# Reshaping a nanobody against an endonuclease

Target endonuclease, possibly a single domain: MRELPKDFAEEIYIQDYIIKPKYDKVFDLSPAVAHKLIDAGVNTGTGRSSRWFQESLNGLNRGGKDYANIVVDGSVGSGTLNAYAKLQQVRGKVLACQMVIKIVDAKQANHYLSLTNLKEFTPGWISHRIGNVPISKCEDEK

Starting nanobody: QVQLVESGGGLVQAGGSLRLSCAASGSKSLILRRGWYRQAPGKQRELVAAINVFGRERYADSVKGRFTLSRDNAKNTVYLQMNSLKPEDTAVYYCNVYSRTRYWGQGTQVTVSS

Predicted structure:
């Protein structure tokens, strides 16, 4: 009797949480932002993690002056990646990375606080999931 | 392009230990998995030990309890500590990195004498 190979199961997990959400493409622009999105995606779902990323980009474009709003659809594509690249051009790589991580942390914390029937878990989530990618890691990118 | 530099192979008596190193340089793409394969004369290349992007480790059954992976992320290096070596461990050991594609080192010879 033959078990399924562990490599096959691990490759599916990598596909679902990294490749399909295109967080490997985010990594090309900012390793720290990619790590934050991957961790948030594993913990809260990649659709939610990707929407937080997209919301941060729309929040940081000075009302469209720096780059146009993108669709917040939870699907990272060329529009999302181009918007982040534009933020990097306007603010520099380090500050762009730090601002996005701060916003994703804030949205993730607000998400945990909104889960009314799971409040006994909130201290553990805040303690371990928020600030887990320190903004100081962005400094390695410049 | 990822370049892989292996070191630490050599000749050792049975029961001895070796520590292999694999330093990666070049492309900054996300590394999804890295580890070690080996190939003995007349045999197919086989997985020895690997670690994925989530930190999960896998070992071939023949090396469990004797070989240990570790990492130094500051040096972008993975290590294979090989203890209680047996003549059956004699092979060329290849470092492998999987990112967008698979990259291989040139291999380092490990020879375990009786």
């Amino acid at each position: 009797m033959r078990e399924l190979p562990k490599d096959f199961a691990e490759e599916i997990y990598i596909q679902d949480y990294i490749i399909k959400p295109k967080y490997d493409k985010v990594f090309d622009l900012s390793p720290a932002v990619a790590h934050k999105l991957i961790d948030a995606g594993v913990n809260t779902g990649t659709g939610r993690s990707s929407r937080w990323f997209q919301e941060s980009l729309n929040g940081l474009n000075r009302g469209g002056k720096d780059y146009a709003n993108i669709v917040v659809d939870g699907s990272v594509g060329s529009g999302t990646l181009n918007a982040y690249a534009k933020l990097q051009q306007v603010r520099g790589k380090v500050l762009a990375c730090q601002m996005v991580i701060k916003i994703v942390d804030a949205k993730q914390a607000n998400h945990y606080l909104s889960l009314t029937n799971l409040k006994e878990f909130t201290p553990g989530w805040i303690s371990h999931r928020i600030g887990n990618v320190p903004i100081s890691k962005c400094e390695d990118e410049k | 392009q990822v370049q892989l530099v292996e070191s630490g192979g050599g000749l050792v008596q049975a029961g001895g230990s070796l520590r292999l190193s694999c330093a990666a340089s070049g492309s900054k793409s996300l590394i999804l998995r890295r580890g070690w394969y080996r190939q003995a004369p007349g045999k197919q290349r086989e997985l020895v030990a690997a670690i994925n992007v989530f930190g999960r480790e896998r070992y071939a059954d023949s090396v469990k309890g004797r070989f240990t992976l570790s990492r130094d992320n500051a040096k972008n290096t993975v290590y294979l500590q090989m203890n209680s070596l047996k003549p059956e461990d004699t092979a060329v050991y290849y470092c492998n990195v999987y990112s967008r594609t698979r990259y291989w080192g040139q291999g380092t010879q490990v020879t375990v004498s009786s």

The site was a largely helical surface of the target, combining hydrophobic residues (Tyr13, Ile14, Ile18, Ile19, Phe27, Ile38) with acidic ones (Asp7, Glu10, Glu11, Asp24, Asp28). Initially, the nanobody's Leu30, Leu32, Val53 and Phe54 covered much of the hydrophobic patch, while its Arg33 and Arg58 formed salt bridges with target Asp7.

Residues are numbered sequentially along each chain, without an antibody numbering scheme. All structures and binding effects described here were predicted by computer, and none was measured in a laboratory.

## Round 1: F54W + S99Q

With F54W + S99Q, predicted affinity improved. In the nanobody's CDR2, Trp54 kept the phenylalanine's contacts with target Tyr13, Ile14 and Ile18 and also reached Ile38. Position 99 in CDR3 made no lasting contact as either serine or glutamine. The larger ring plausibly covered more hydrophobic surface, although neither replacement was tested alone. Both were carried forward in the current lead.

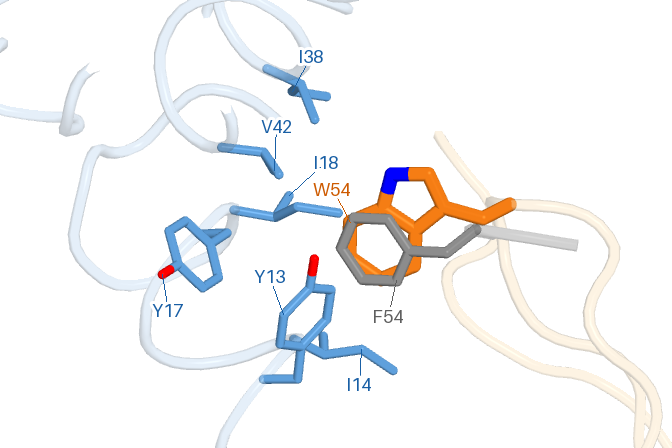
F54W near target Tyr13, Ile14, Ile18 and Ile38, with the old side chain gray, the new one orange and target residues blue. Here and below, any dashes link polar atoms that lie close in one sampled model; the text follows the consensus of the predictions, so the two can differ.

## Round 2: N52R

The N52R variant's predicted grip was far looser than the current lead's. Asn52 in CDR2 had hydrogen-bonded to target Glu10. Arginine formed a salt bridge there and touched Tyr13, but the nanobody shifted, and its Trp54 left Tyr13, Ile14 and Ile18 for Phe27 and His35. The longer side chain may have been too bulky despite its complementary charge.

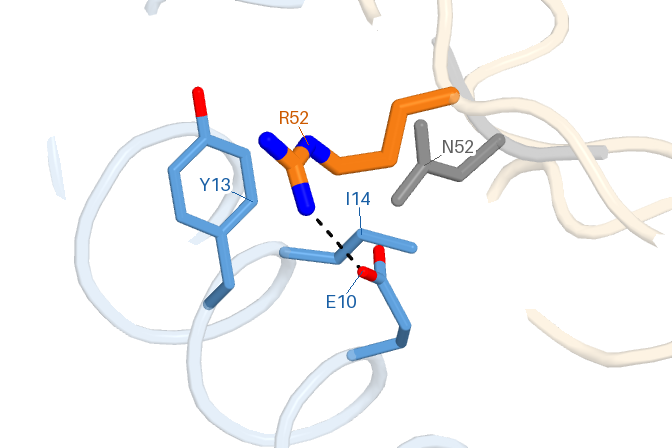
N52R beside target Glu10, Tyr13 and Ile14.

## Round 3: R102K

Modelled binding moved upward after R102K. Arg102 in CDR3 had formed a salt bridge with target Glu11, whereas lysine found no stable partner. Nanobody Tyr98 now hydrogen-bonded to Glu11 and Arg100 paired with target Asp28, while Arg33 lost its bridge to Asp7. The benefit may have come indirectly from this rearrangement. Lys102 joined the current lead.

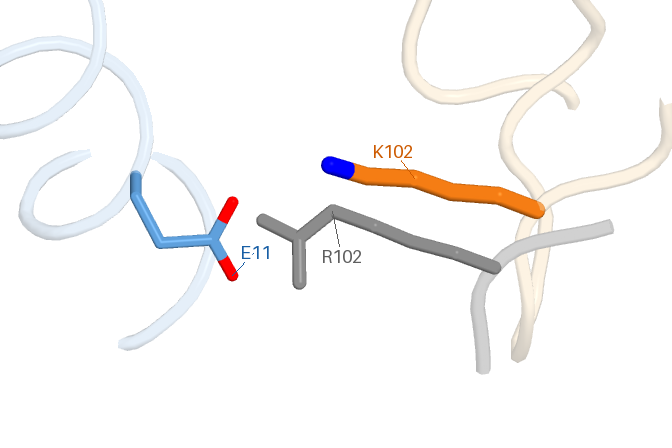
R102K beside target Glu11.

## Round 4: L30V

L30V raised the predicted affinity. Like leucine, Val30 in CDR1 rested against target Asp24 and Phe27, and its backbone added a hydrogen bond to Asp28. The nanobody shifted: its Val53 moved from target Ile18 to Phe27, and its Trp54 exchanged packing against Tyr13 and Ile14 for a Phe27 contact and a hydrogen bond to Tyr13. The shorter side chain perhaps let the loop sit closer, and it was kept.

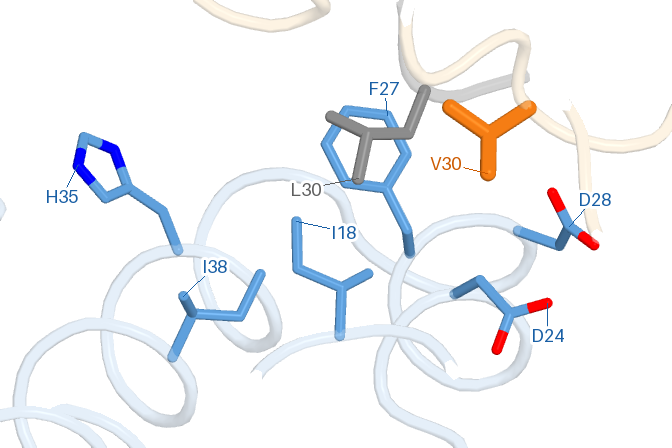
L30V near target Asp24, Phe27 and Asp28.

## Round 5: S29D + L32Y

The S29D + L32Y variant was expected to hold the target far more loosely, and no reliable bound arrangement emerged. In CDR1, Ser29 had only grazed target Asp28, while Leu32 had nestled among Ile14, Ile18, Ile19 and Asp24. Aspartate may have been repelled by the acidic surface, or tyrosine may have crowded the leucine's niche. The current lead was retained.

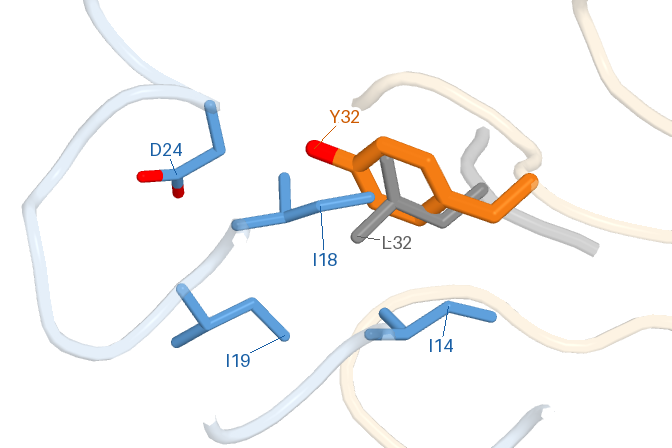
L32Y among target Ile14, Ile18, Ile19 and Asp24.

## Round 6: R58N

After R58N, computed binding stayed about level. Arg58 in CDR2 had lain along target Lys6 and hydrogen-bonded to its backbone. Asparagine kept the contact without the bond, suggesting that neither this bond nor the positive charge mattered much. The current lead kept arginine.

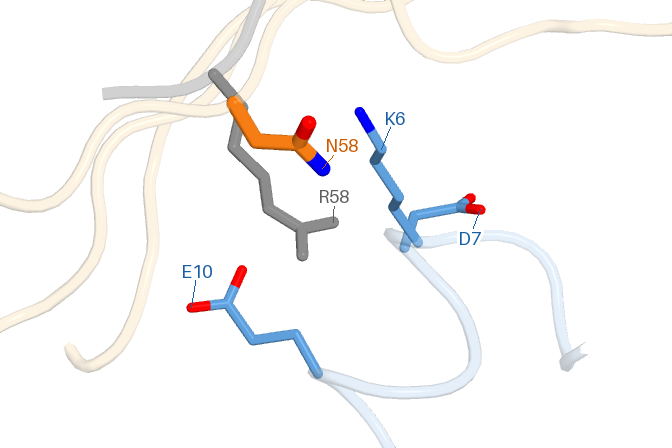
R58N near target Lys6, Asp7 and Glu10.

## Round 7: Y98L

Y98L roughly maintained the predicted affinity. Tyr98 in CDR3 had touched target Glu11 and Ile14 and hydrogen-bonded to Gln15; leucine kept only the Ile14 contact. Nanobody Trp54 also traded its Tyr13 hydrogen bond and Phe27 contact for packing against Tyr13 and Ile18. Hydrophobic contact may have been sufficient at position 98, but with no advantage, leucine was not adopted.

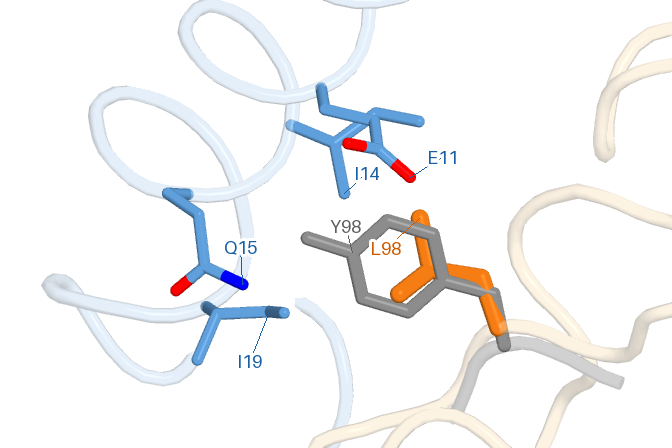
Y98L beside target Glu11, Ile14 and Gln15.

## Round 8: S29R + N52R

The modelled grip of S29R + N52R was much looser than the current lead's. Where serine had hardly made contact, nanobody Arg29 formed salt bridges with target Asp24 and Asp28, and Arg52 again paired with Glu10. However, nanobody Trp54 lost its hydrogen bond to Tyr13, and Arg100 lost its bond to the Ile19 backbone. Because N52R had been damaging alone, it was the likelier cause, leaving the effect of S29R unresolved.

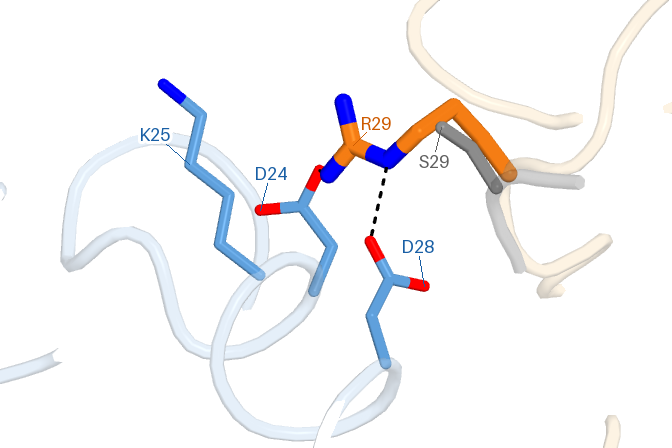
S29R near target Asp24, Lys25 and Asp28.

## Round 9: L32H + R33K

Predicted binding fell sharply with L32H + R33K, and the nanobody could not be placed with confidence. Histidine put a polar ring where Leu32 had met the target's isoleucines. Lysine shortened the neighboring Arg33, which by then paired with target Glu10 and leaned against Ile14. Either change could have disturbed CDR1, and both were discarded.

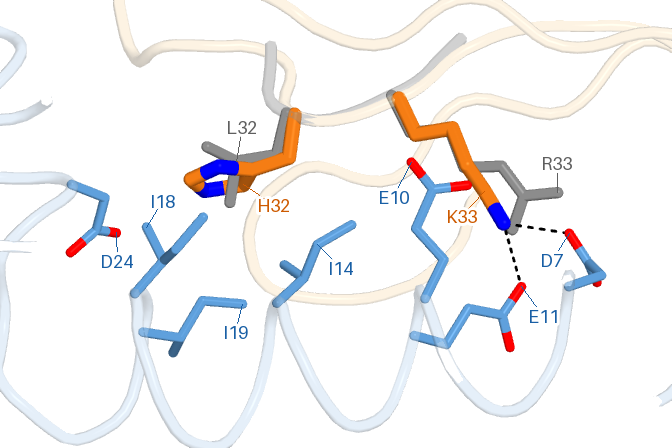
L32H + R33K near target Glu10, Ile14, Ile18 and Ile19.

## Round 10: V30T + L32V

V30T + L32V worsened the computed affinity. Nanobody Thr30 stayed against target Phe27 and added hydrogen bonds to Asp28 and the Asp24 backbone. Val32, however, reached only Ile14, giving up Ile18, Ile19 and Asp24. The lost hydrophobic coverage probably outweighed the new bonds, though the pairing prevented a separate verdict on threonine.

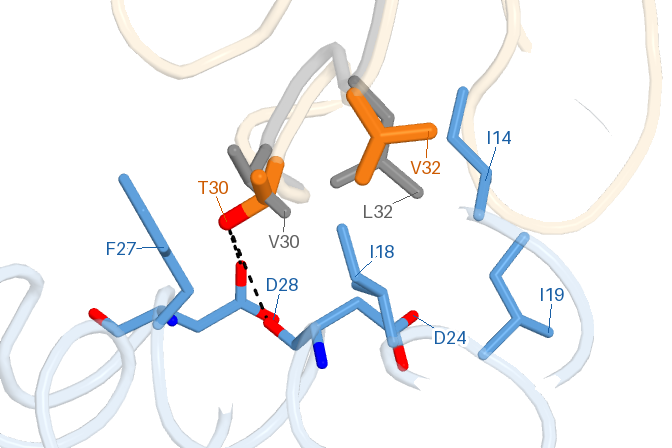
V30T + L32V near target Ile14, Ile18, Ile19, Asp24, Phe27 and Asp28.

## Round 11: R33Y + V53F

The R33Y + V53F variant's predicted hold was looser than the current lead's. Nanobody Tyr33 touched target Glu10 but could not form a salt bridge. In CDR2, Phe53 met Ile18, His35 and Ile38 in place of the valine's partner, Phe27. The nanobody shifted, and its Val30 lost the backbone bond to Asp28. Lost charge pairing, added bulk or both could have been responsible.

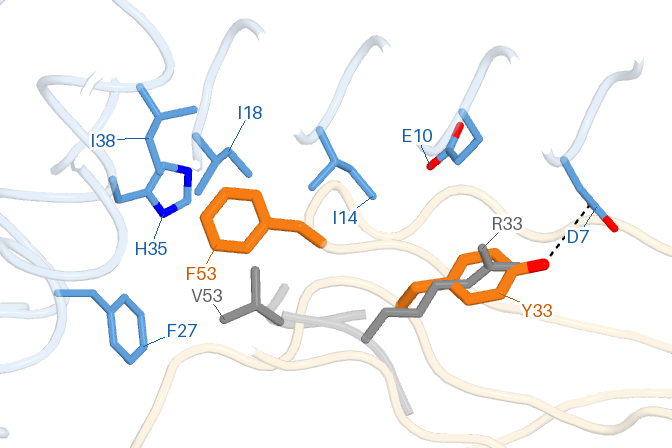
R33Y + V53F near target Glu10, Ile18, Phe27, His35 and Ile38.

## Round 12: L32R + R58K

Modelled binding dropped steeply after L32R + R58K, leaving no trustworthy model of the complex. Lysine preserved the charge of nanobody position 58, beside target Lys6, where asparagine had already been tolerated. Suspicion therefore fell mainly on Arg32, which would have brought a long, charged side chain into the isoleucine cluster.

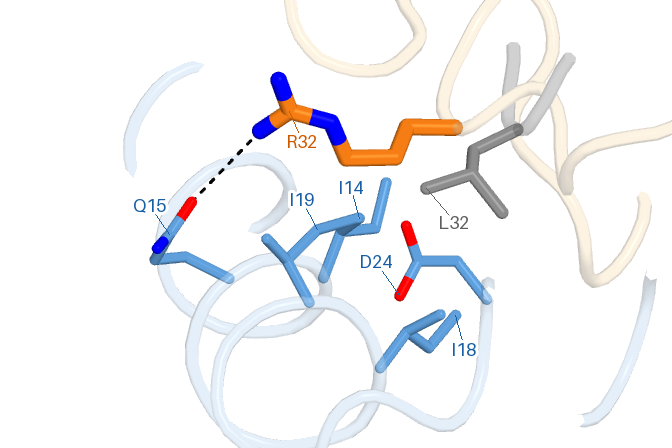
L32R among target Ile14, Ile18, Ile19 and Asp24.

## Round 13: R33Y

R33Y alone greatly reduced the predicted affinity. Nanobody Tyr33 touched target Glu10 and Ile14 and hydrogen-bonded to Asp7, but the Glu10 salt bridge disappeared, as did the bond from Trp54 to Tyr13. A neutral ring seemed a poor substitute for arginine beside these acids. The milder loss in round 11 suggested that V53F had partly compensated there.

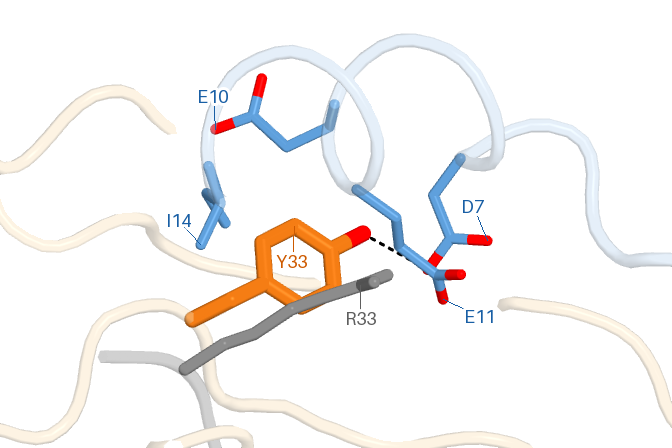
R33Y near target Asp7, Glu10, Glu11 and Ile14.

## Round 14: L32I

The L32I variant's computed grip was weaker than the current lead's. Ile32 still met target Ile14, Ile18 and Ile19 but no longer reached Asp24. Nanobody Asn52 and Trp54 also lost their hydrogen bonds to Glu10 and Tyr13, respectively. Since leucine and isoleucine are isomers, the result suggested that shape mattered here as well as hydrophobicity.

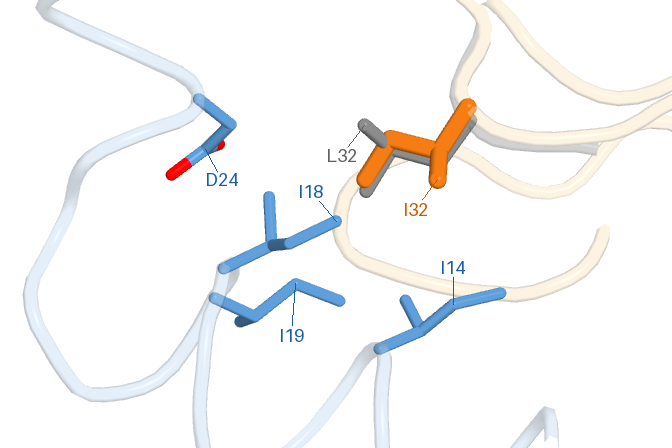
L32I among target Ile14, Ile18, Ile19 and Asp24.

## Round 15: R33K + V53A

Predicted binding moved downward after R33K + V53A. Nanobody Lys33 formed salt bridges with target Asp7, Glu10 and Glu11 but lost the arginine's contact with Ile14. Ala53 still touched Phe27, with a smaller side chain. Reduced hydrophobic contact at either position may have outweighed the extra charge pairing, and neither replacement was kept.

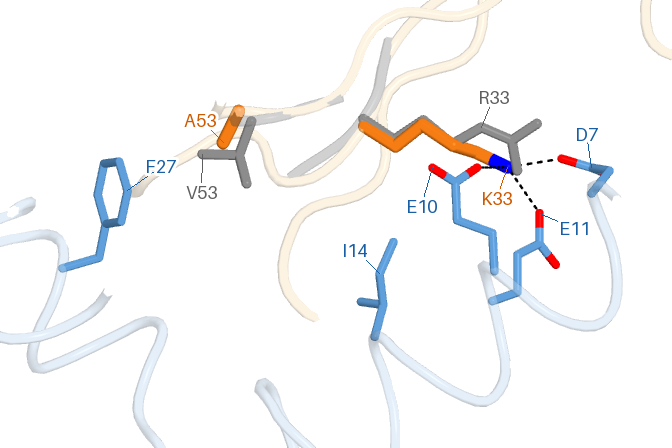
R33K + V53A near target Asp7, Glu10, Glu11, Ile14 and Phe27.

## Round 16: R100K

R100K lowered the expected affinity. Arg100 in CDR3 had lain against target Asp24 and Lys25, forming a salt bridge with Asp24 and a hydrogen bond to the Ile19 backbone. Lysine lost these interactions yet remained near the like-charged Lys25. Arginine's broad guanidinium group could apparently engage several partners in a way that lysine's amine could not.

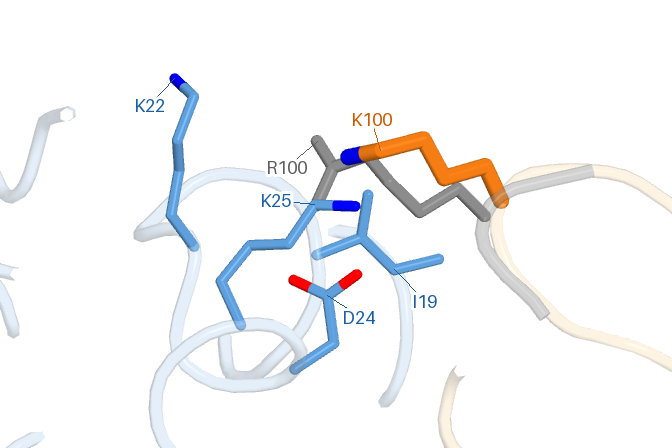
R100K near target Ile19, Lys22, Asp24 and Lys25.

## The final design: L30V + F54W + S99Q + R102K

The best design was the one reached in round 4. Its predicted binding was far better than that of the starting nanobody, and its interface was modelled with confidence. In this model, nanobody Lys102 did form a salt bridge with target Glu11, a contact not seen when it was introduced.

Final nanobody: QVQLVESGGGLVQAGGSLRLSCAASGSKSVILRRGWYRQAPGKQRELVAAINVWGRERYADSVKGRFTLSRDNAKNTVYLQMNSLKPEDTAVYYCNVYQRTKYWGQGTQVTVSS

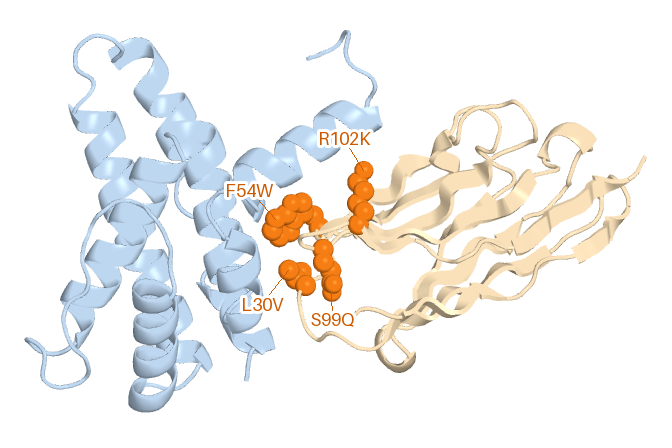
The final complex, with the target pale blue, the nanobody pale orange and side chains that differ from the start shown as orange spheres.

## What this target wants from a binder

The predictions favored closely fitted coverage of the hydrophobic patch. Nanobody Leu32 belonged among target Ile14, Ile18 and Ile19, and every variant that replaced it fared worse. The compact Val30 and Val53 lay against Phe27, while the large aromatic Trp54, never tested alone, reached Phe27, His35 and Ile38.

Around this patch, the models preferred nanobody Arg33 at target Glu10, Arg100 at Asp24 and the Ile19 backbone, and a small, polar Asn52 beside Glu10. Lysine was preferred to arginine at position 102, while positions 58 and 98 tolerated asparagine and leucine, respectively.

The predictions argued against reshaping position 32 or placing arginine at 52, tyrosine at 33 or lysine at 100. Although the site was rich in acids, extra salt bridges did not ensure better predicted binding when the surrounding fit was disturbed.